Student: The target is Doc toxin, the death on curing protein, from Bacteroidota: MAIKIFWTDFAKKELKKIFDYYKVKAGYKVSIKLITNIIESTEILIFQLDIGQKEELLLDRIQNFRYLVYKNYKIIYWYNKEKNRIEISDVFDARQNPIKIKRRK

The starting antibody Fv, with heavy (HC) and light (LC) chains each numbered sequentially, is: VH: QVQLQESGPGLVKPSQTLSLTCSFSGFSLTEMLKAVGWIRQPSGKGLEWLAHIDWMDYEAYNPSLKSRLTISKDTSKNQVSLKITSVTAADTAVYFCAHIDLIVRTIAYWGQGTLVTVSS VL: DIQMTQSTSSLSASVGDRVTITCRASQSVFRYLNWYQQKPGKAVKLLIYYAFILQSGVPSRFSGSGSGTDYTLTISSLQQEDFATYFCQQAYTVAWTFGQGTKLEIK

Tutor: All the structures and outcomes we discuss are computed predictions, plausible but untested by experiment.

Student: What does the replacement HC Y58V do?

Tutor: HC Y58, in CDR-H2, rests against the target's Y28. With valine there, the variant ranks far lower than the starting design, which remains the parent. No reliable binding pose emerges, but a short, branched side chain probably cannot cover Y28 as a ring does.

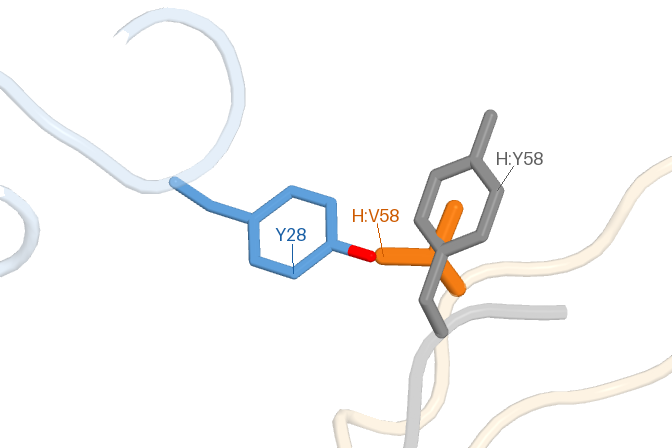
HC Y58V beside target Y28, with the old side chain gray, the new one orange and the target residue blue. Here and below, any dashes link polar atoms that lie close in one sampled model; the description keeps to bonds found in a majority of the models.

Student: What about HC Y58M together with LC L54Y?

Tutor: The first changes that same partner of target Y28, while LC L54, in CDR-L2, only grazes target K4. This pair also ranks far lower and has no dependable pose. Losing the HC Y58 ring is a plausible shared cause, although the light-chain replacement may contribute.

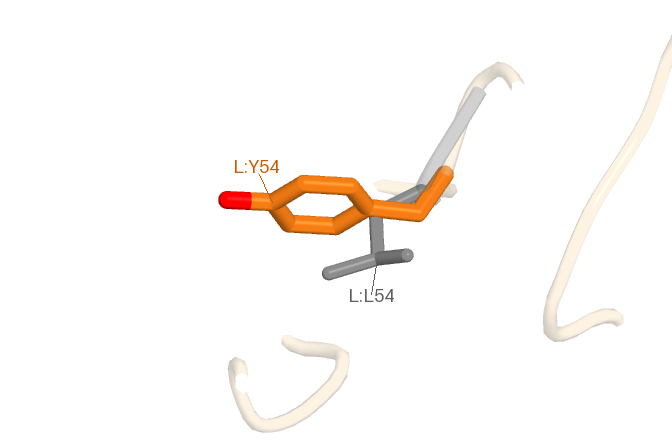
LC L54Y, overlaid on the parent's pose, with no target residue near enough to draw.

Student: How does LC Y50R fare with LC I53V?

Tutor: Both sit in CDR-L2. LC Y50 hydrogen-bonds to target E43 and lies against E43 and I46, and LC I53 touches target K4. The variant ranks far lower, so the parent stays. It cannot be placed confidently on the target, and the two effects cannot be separated here.

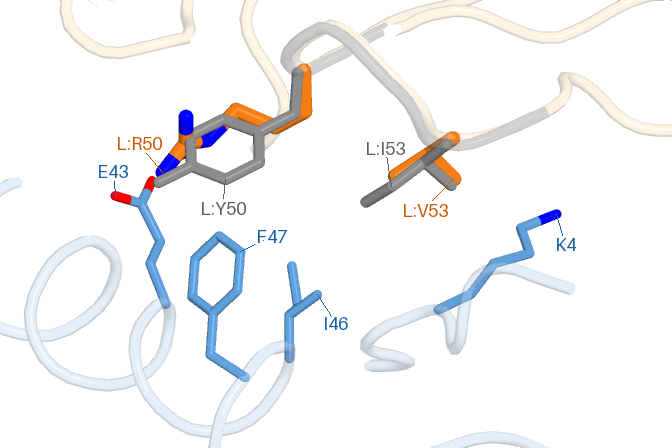
LC Y50R and I53V with target K4, E43, I46 and F47.

Student: And HC M32F, in CDR-H1?

Tutor: The methionine contacts L15 and K16 on a target helix. Phenylalanine ranks higher, and this variant becomes the parent. The ring keeps both contacts and adds target F19, so a broad, rigid, nonpolar side chain seems to fill this patch better than a slender, flexible one.

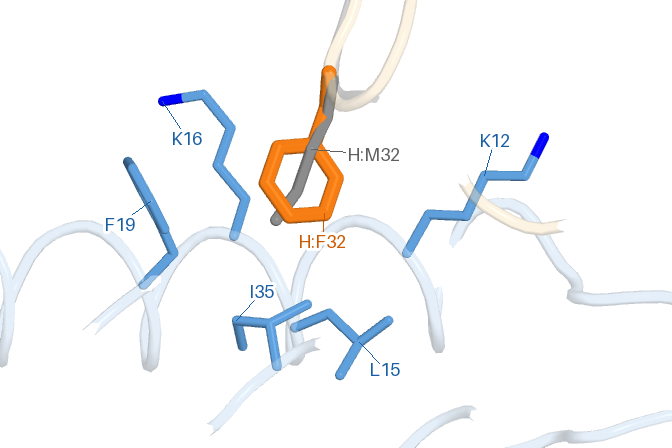
HC M32F among target K12, L15, K16, F19 and I35.

Student: What happens with HC I103W?

Tutor: In this parent, the CDR-H3 isoleucine meets target K12 and I39. Tryptophan ranks about the same and is not kept. It reaches target W7 and L15 as well, while LC Y32 gains a hydrogen bond to target E40 and LC F52 picks up target I46. The contacts do not explain why these additions bring no advantage.

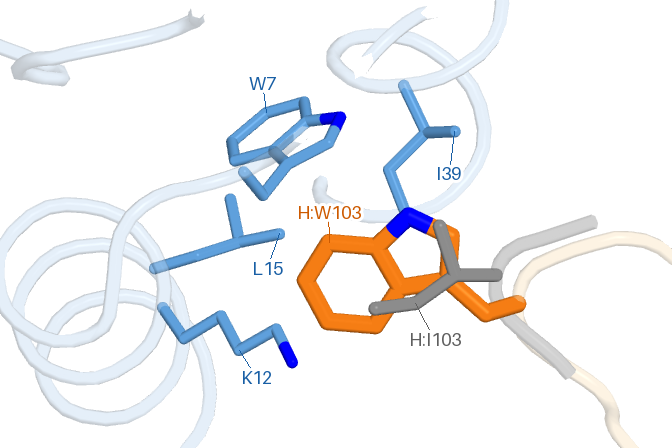
HC I103W with target W7, K12, L15 and I39.

Student: Suppose LC Y50R is made alone?

Tutor: Here the tyrosine lies against target E43 and I46. Arginine ranks far lower and is dropped. It forms salt bridges with target E40 and E43, and LC Y32 gains a hydrogen bond to E40, but the I46 contact disappears. Elsewhere, HC M56 loses target Y28, HC I103 loses target K12, and LC R31 loses target F47. The charge pairing apparently comes at the cost of packing across the interface.

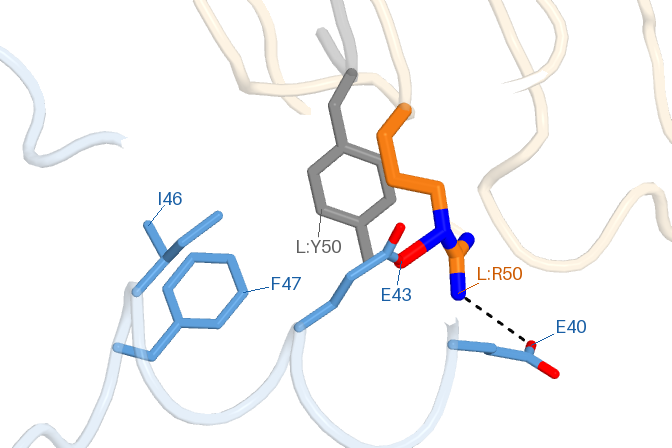
LC Y50R with target E40, E43, I46 and F47.

Student: What comes of LC L54F?

Tutor: The leucine has no lasting contact with the target in this parent. The ranking is essentially unchanged, and leucine stays. Phenylalanine does reach target M1, but a chain end is often mobile and may offer little to hold.

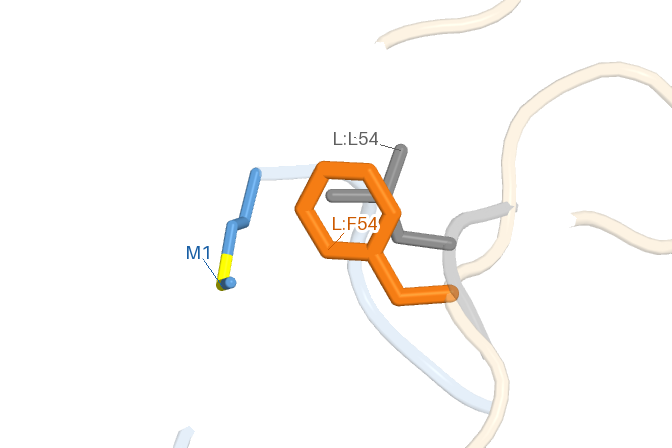
LC L54F beside target M1.

Student: And its neighbour, LC Q55W?

Tutor: That glutamine also lacks a consistent target partner. The variant ranks level with the parent and is set aside. Tryptophan finds no partner either, although LC F52 gains contacts with target A2 and I46. Bulk presumably adds little where it does not meet the target.

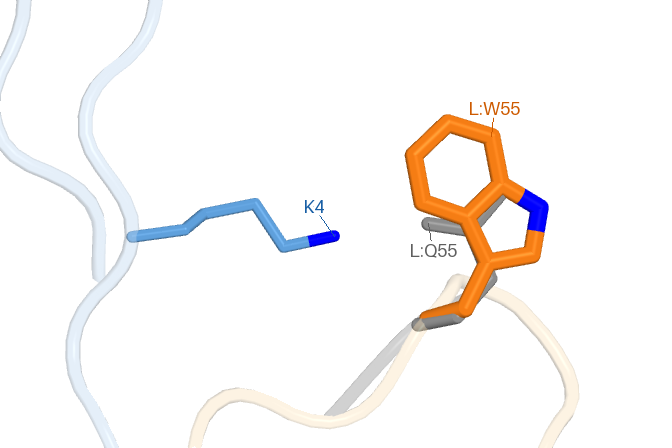
LC Q55W with target K4.

Student: How about HC M56D, in CDR-H2?

Tutor: The methionine lies against target F19, K23 and Y28. With aspartate the variant ranks far higher, making it the new parent. All those contacts survive, a salt bridge forms with K23, and LC F52 gains target I46. The likely reason is that the carboxylate complements the lysine's positive charge without sacrificing the surrounding packing.

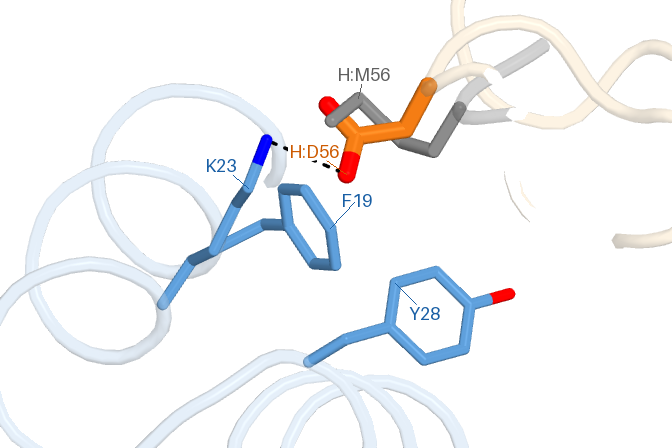
HC M56D with target F19, K23 and Y28.

Student: What do LC Y32P and LC Y49F do together?

Tutor: LC Y32, in CDR-L1, sits against target E40 and E43 and hydrogen-bonds to E43. LC Y49, in the framework, only brushes target K4. The pair ranks far lower and is not carried forward. Neither new residue holds a target contact, and LC F52 loses target I46. Proline is the likelier cause, since it removes both ring and hydroxyl and may reshape the loop, but no variant isolates it.

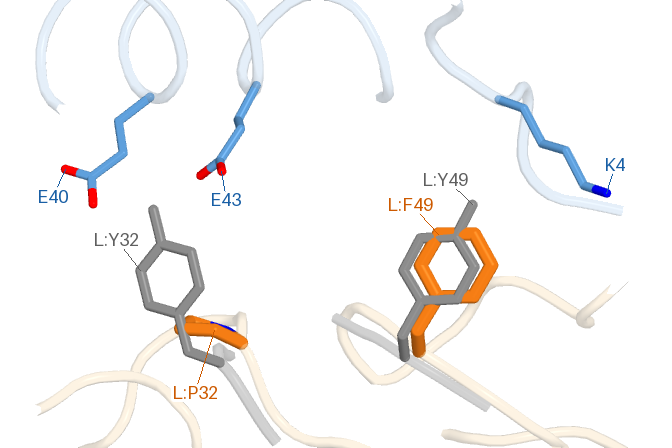
LC Y32P and Y49F with target K4, E40 and E43.

Student: What if we take HC F32Y?

Tutor: The phenylalanine nestles against target L15, K16 and F19. Tyrosine ranks far lower, so the parent stands. There is no trustworthy pose to inspect, but the only difference is a hydroxyl, which may crowd the site or be buried without a hydrogen-bond partner.

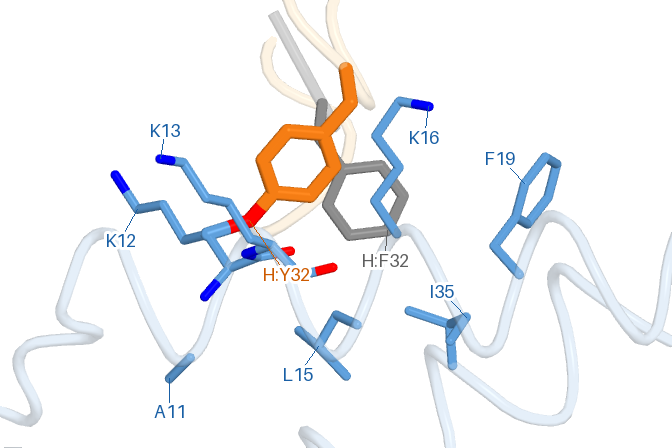
HC F32Y among target A11, K12, K13, L15, K16, F19 and I35.

Student: Where does HC I103M land?

Tutor: The isoleucine now touches target W7, K12 and I39. Methionine ranks about equally, and isoleucine is retained. The contacts are the same. Taken with the tryptophan variant, this suggests a patch that accepts several hydrophobic shapes with little preference among them.

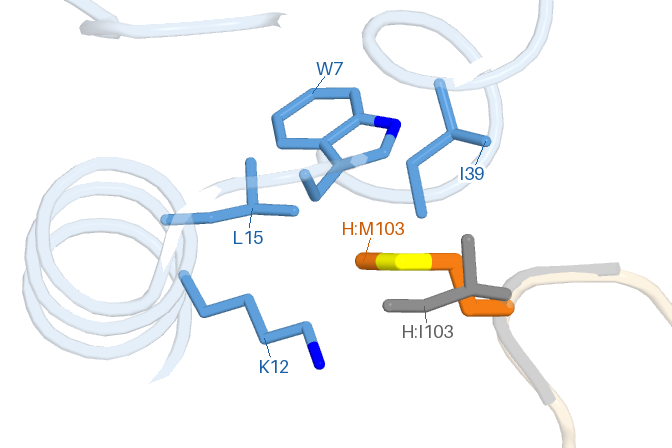
HC I103M with target W7, K12, L15 and I39.

Student: And HC F32W?

Tutor: This again replaces the ring that meets target L15, K16 and F19. The variant ranks far lower, and phenylalanine stays. Tryptophan keeps L15 and K16 and reaches target K12 and I35, but loses F19. The larger ring probably has to sit differently. With methionine, tyrosine and tryptophan all below phenylalanine, the site appears selective for both shape and polarity.

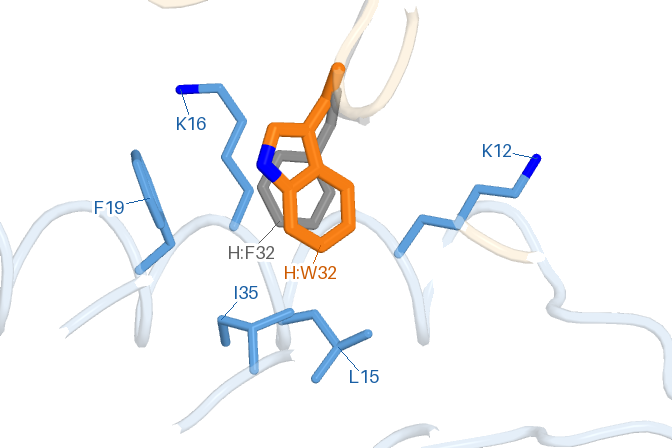
HC F32W among target K12, L15, K16, F19 and I35.

Student: What is the effect of LC R31N, in CDR-L1?

Tutor: The arginine leans on target F47. Asparagine ranks much the same and is not adopted. It only skims F47, which suggests that the arginine's contact contributes little.

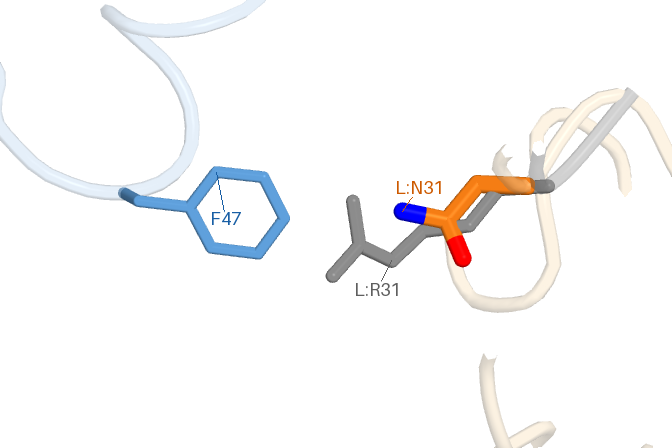
LC R31N beside target F47.

Student: How does HC W55F compare?

Tutor: In this parent, the CDR-H2 tryptophan rests on target F19. The two rank alike, so tryptophan remains. Phenylalanine touches target F19 and I32, and HC Y58 gains target K29. A smaller aromatic ring seems sufficient to cover this nonpolar surface.

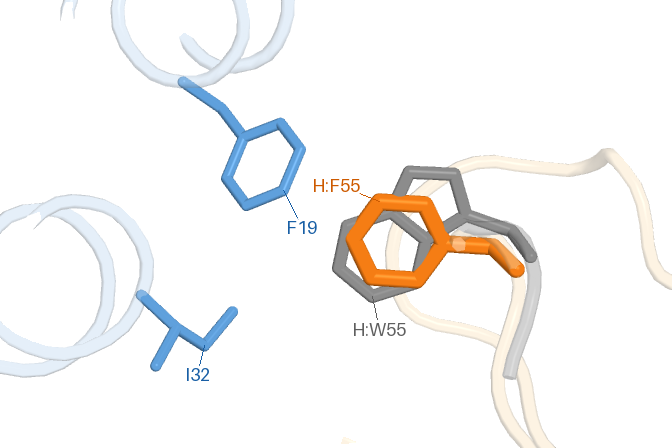
HC W55F with target F19 and I32.

Student: What about LC S56Q?

Tutor: This CDR-L2 serine hydrogen-bonds to target K4. The variant ranks neither clearly higher nor lower, and the parent is kept. Glutamine loses the bond and hardly meets K4. That bond may be worth little, as is common when water can take a partner's place.

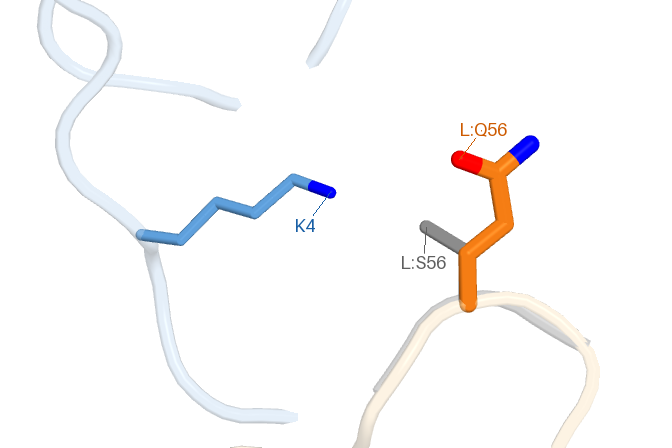
LC S56Q beside target K4.

Student: And HC K34V combined with LC F52I?

Tutor: HC K34, in CDR-H1, has no regular target contact, while LC F52, in CDR-L2, touches target A2, I46 and F47. This variant ranks higher, and both replacements pass into the parent. The valine has no regular contact either, and the isoleucine keeps A2 and F47 but not I46, so the contacts do not explain the gain. Removing a positive charge may help against a lysine-rich target, or isoleucine may fit more easily, but neither replacement can take the credit alone.

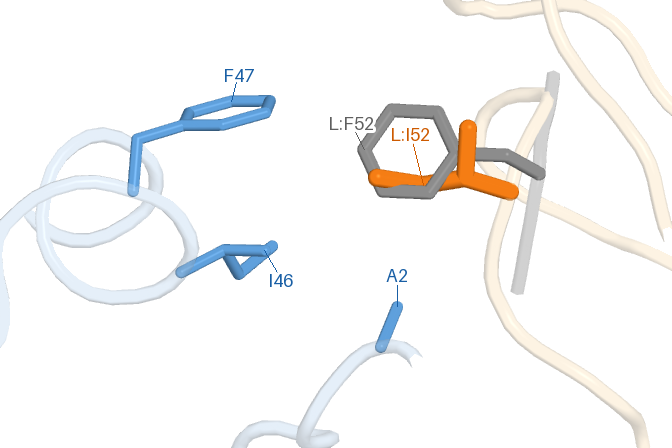
LC F52I with target A2, I46 and F47.

Student: What happens with HC D57N and LC R31Y?

Tutor: HC D57, in CDR-H2, makes no sustained target contact, and LC R31 lies on target F47. The ranking barely moves, and neither replacement is kept. Asparagine likewise finds no partner, and tyrosine keeps the F47 contact, consistent with a tolerant position at LC 31.

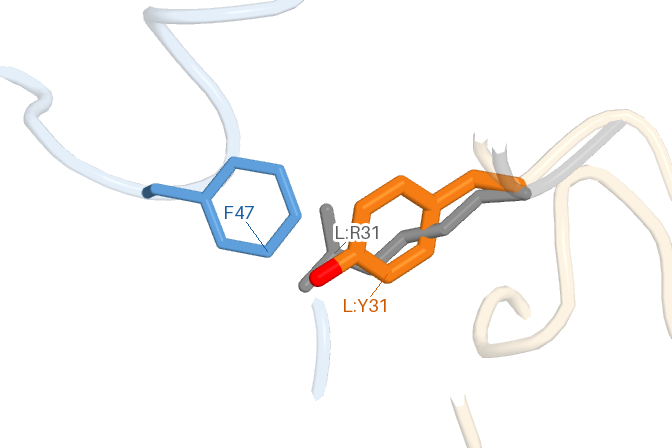
LC R31Y beside target F47.

Student: Which design ranks highest overall?

Tutor: The one carrying HC M32F, HC K34V, HC M56D and LC F52I. It ranks far higher than the start, and its interface is predicted with confidence. Its sequence is: VH: QVQLQESGPGLVKPSQTLSLTCSFSGFSLTEFLVAVGWIRQPSGKGLEWLAHIDWDDYEAYNPSLKSRLTISKDTSKNQVSLKITSVTAADTAVYFCAHIDLIVRTIAYWGQGTLVTVSS VL: DIQMTQSTSSLSASVGDRVTITCRASQSVFRYLNWYQQKPGKAVKLLIYYAIILQSGVPSRFSGSGSGTDYTLTISSLQQEDFATYFCQQAYTVAWTFGQGTKLEIK

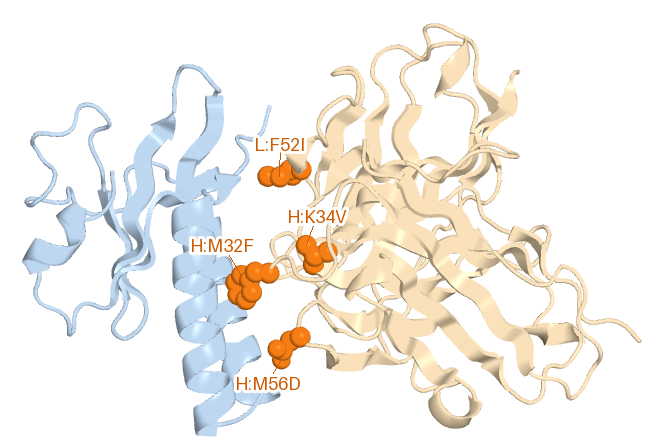
The whole final complex, with the target pale blue, the binder pale orange and side chains that differ from the start as orange spheres.

Student: So what does this target want from a binder?

Tutor: On the heavy chain, the predictions favor phenylalanine at HC 32, against target L15, K16 and F19, and aspartate at HC 56, paired with target K23. They also favor keeping HC Y58 against target Y28. On the light chain, they favor tyrosine at LC 50, over target E43, I46 and F47, and probably at LC 32, beside target E40 and E43. HC V34 and LC I52 are supported only as a pair.

The modelled interface also includes HC L33 on target I35, HC D54 hydrogen-bonded to target Y28, and HC R105 in a salt bridge with target E40, though no variant tests them. There is latitude at HC 55, which takes tryptophan or phenylalanine, and at HC 103, which takes several hydrophobic side chains. LC 31, 55 and 56 also tolerate the replacements tried.

The predictions argue against tyrosine or tryptophan at HC 32, giving up the ring at HC 58, arginine at LC 50 and probably proline at LC 32. Extra contacts alone do not ensure a higher rank, and a new salt bridge appears to help when the packing around it survives.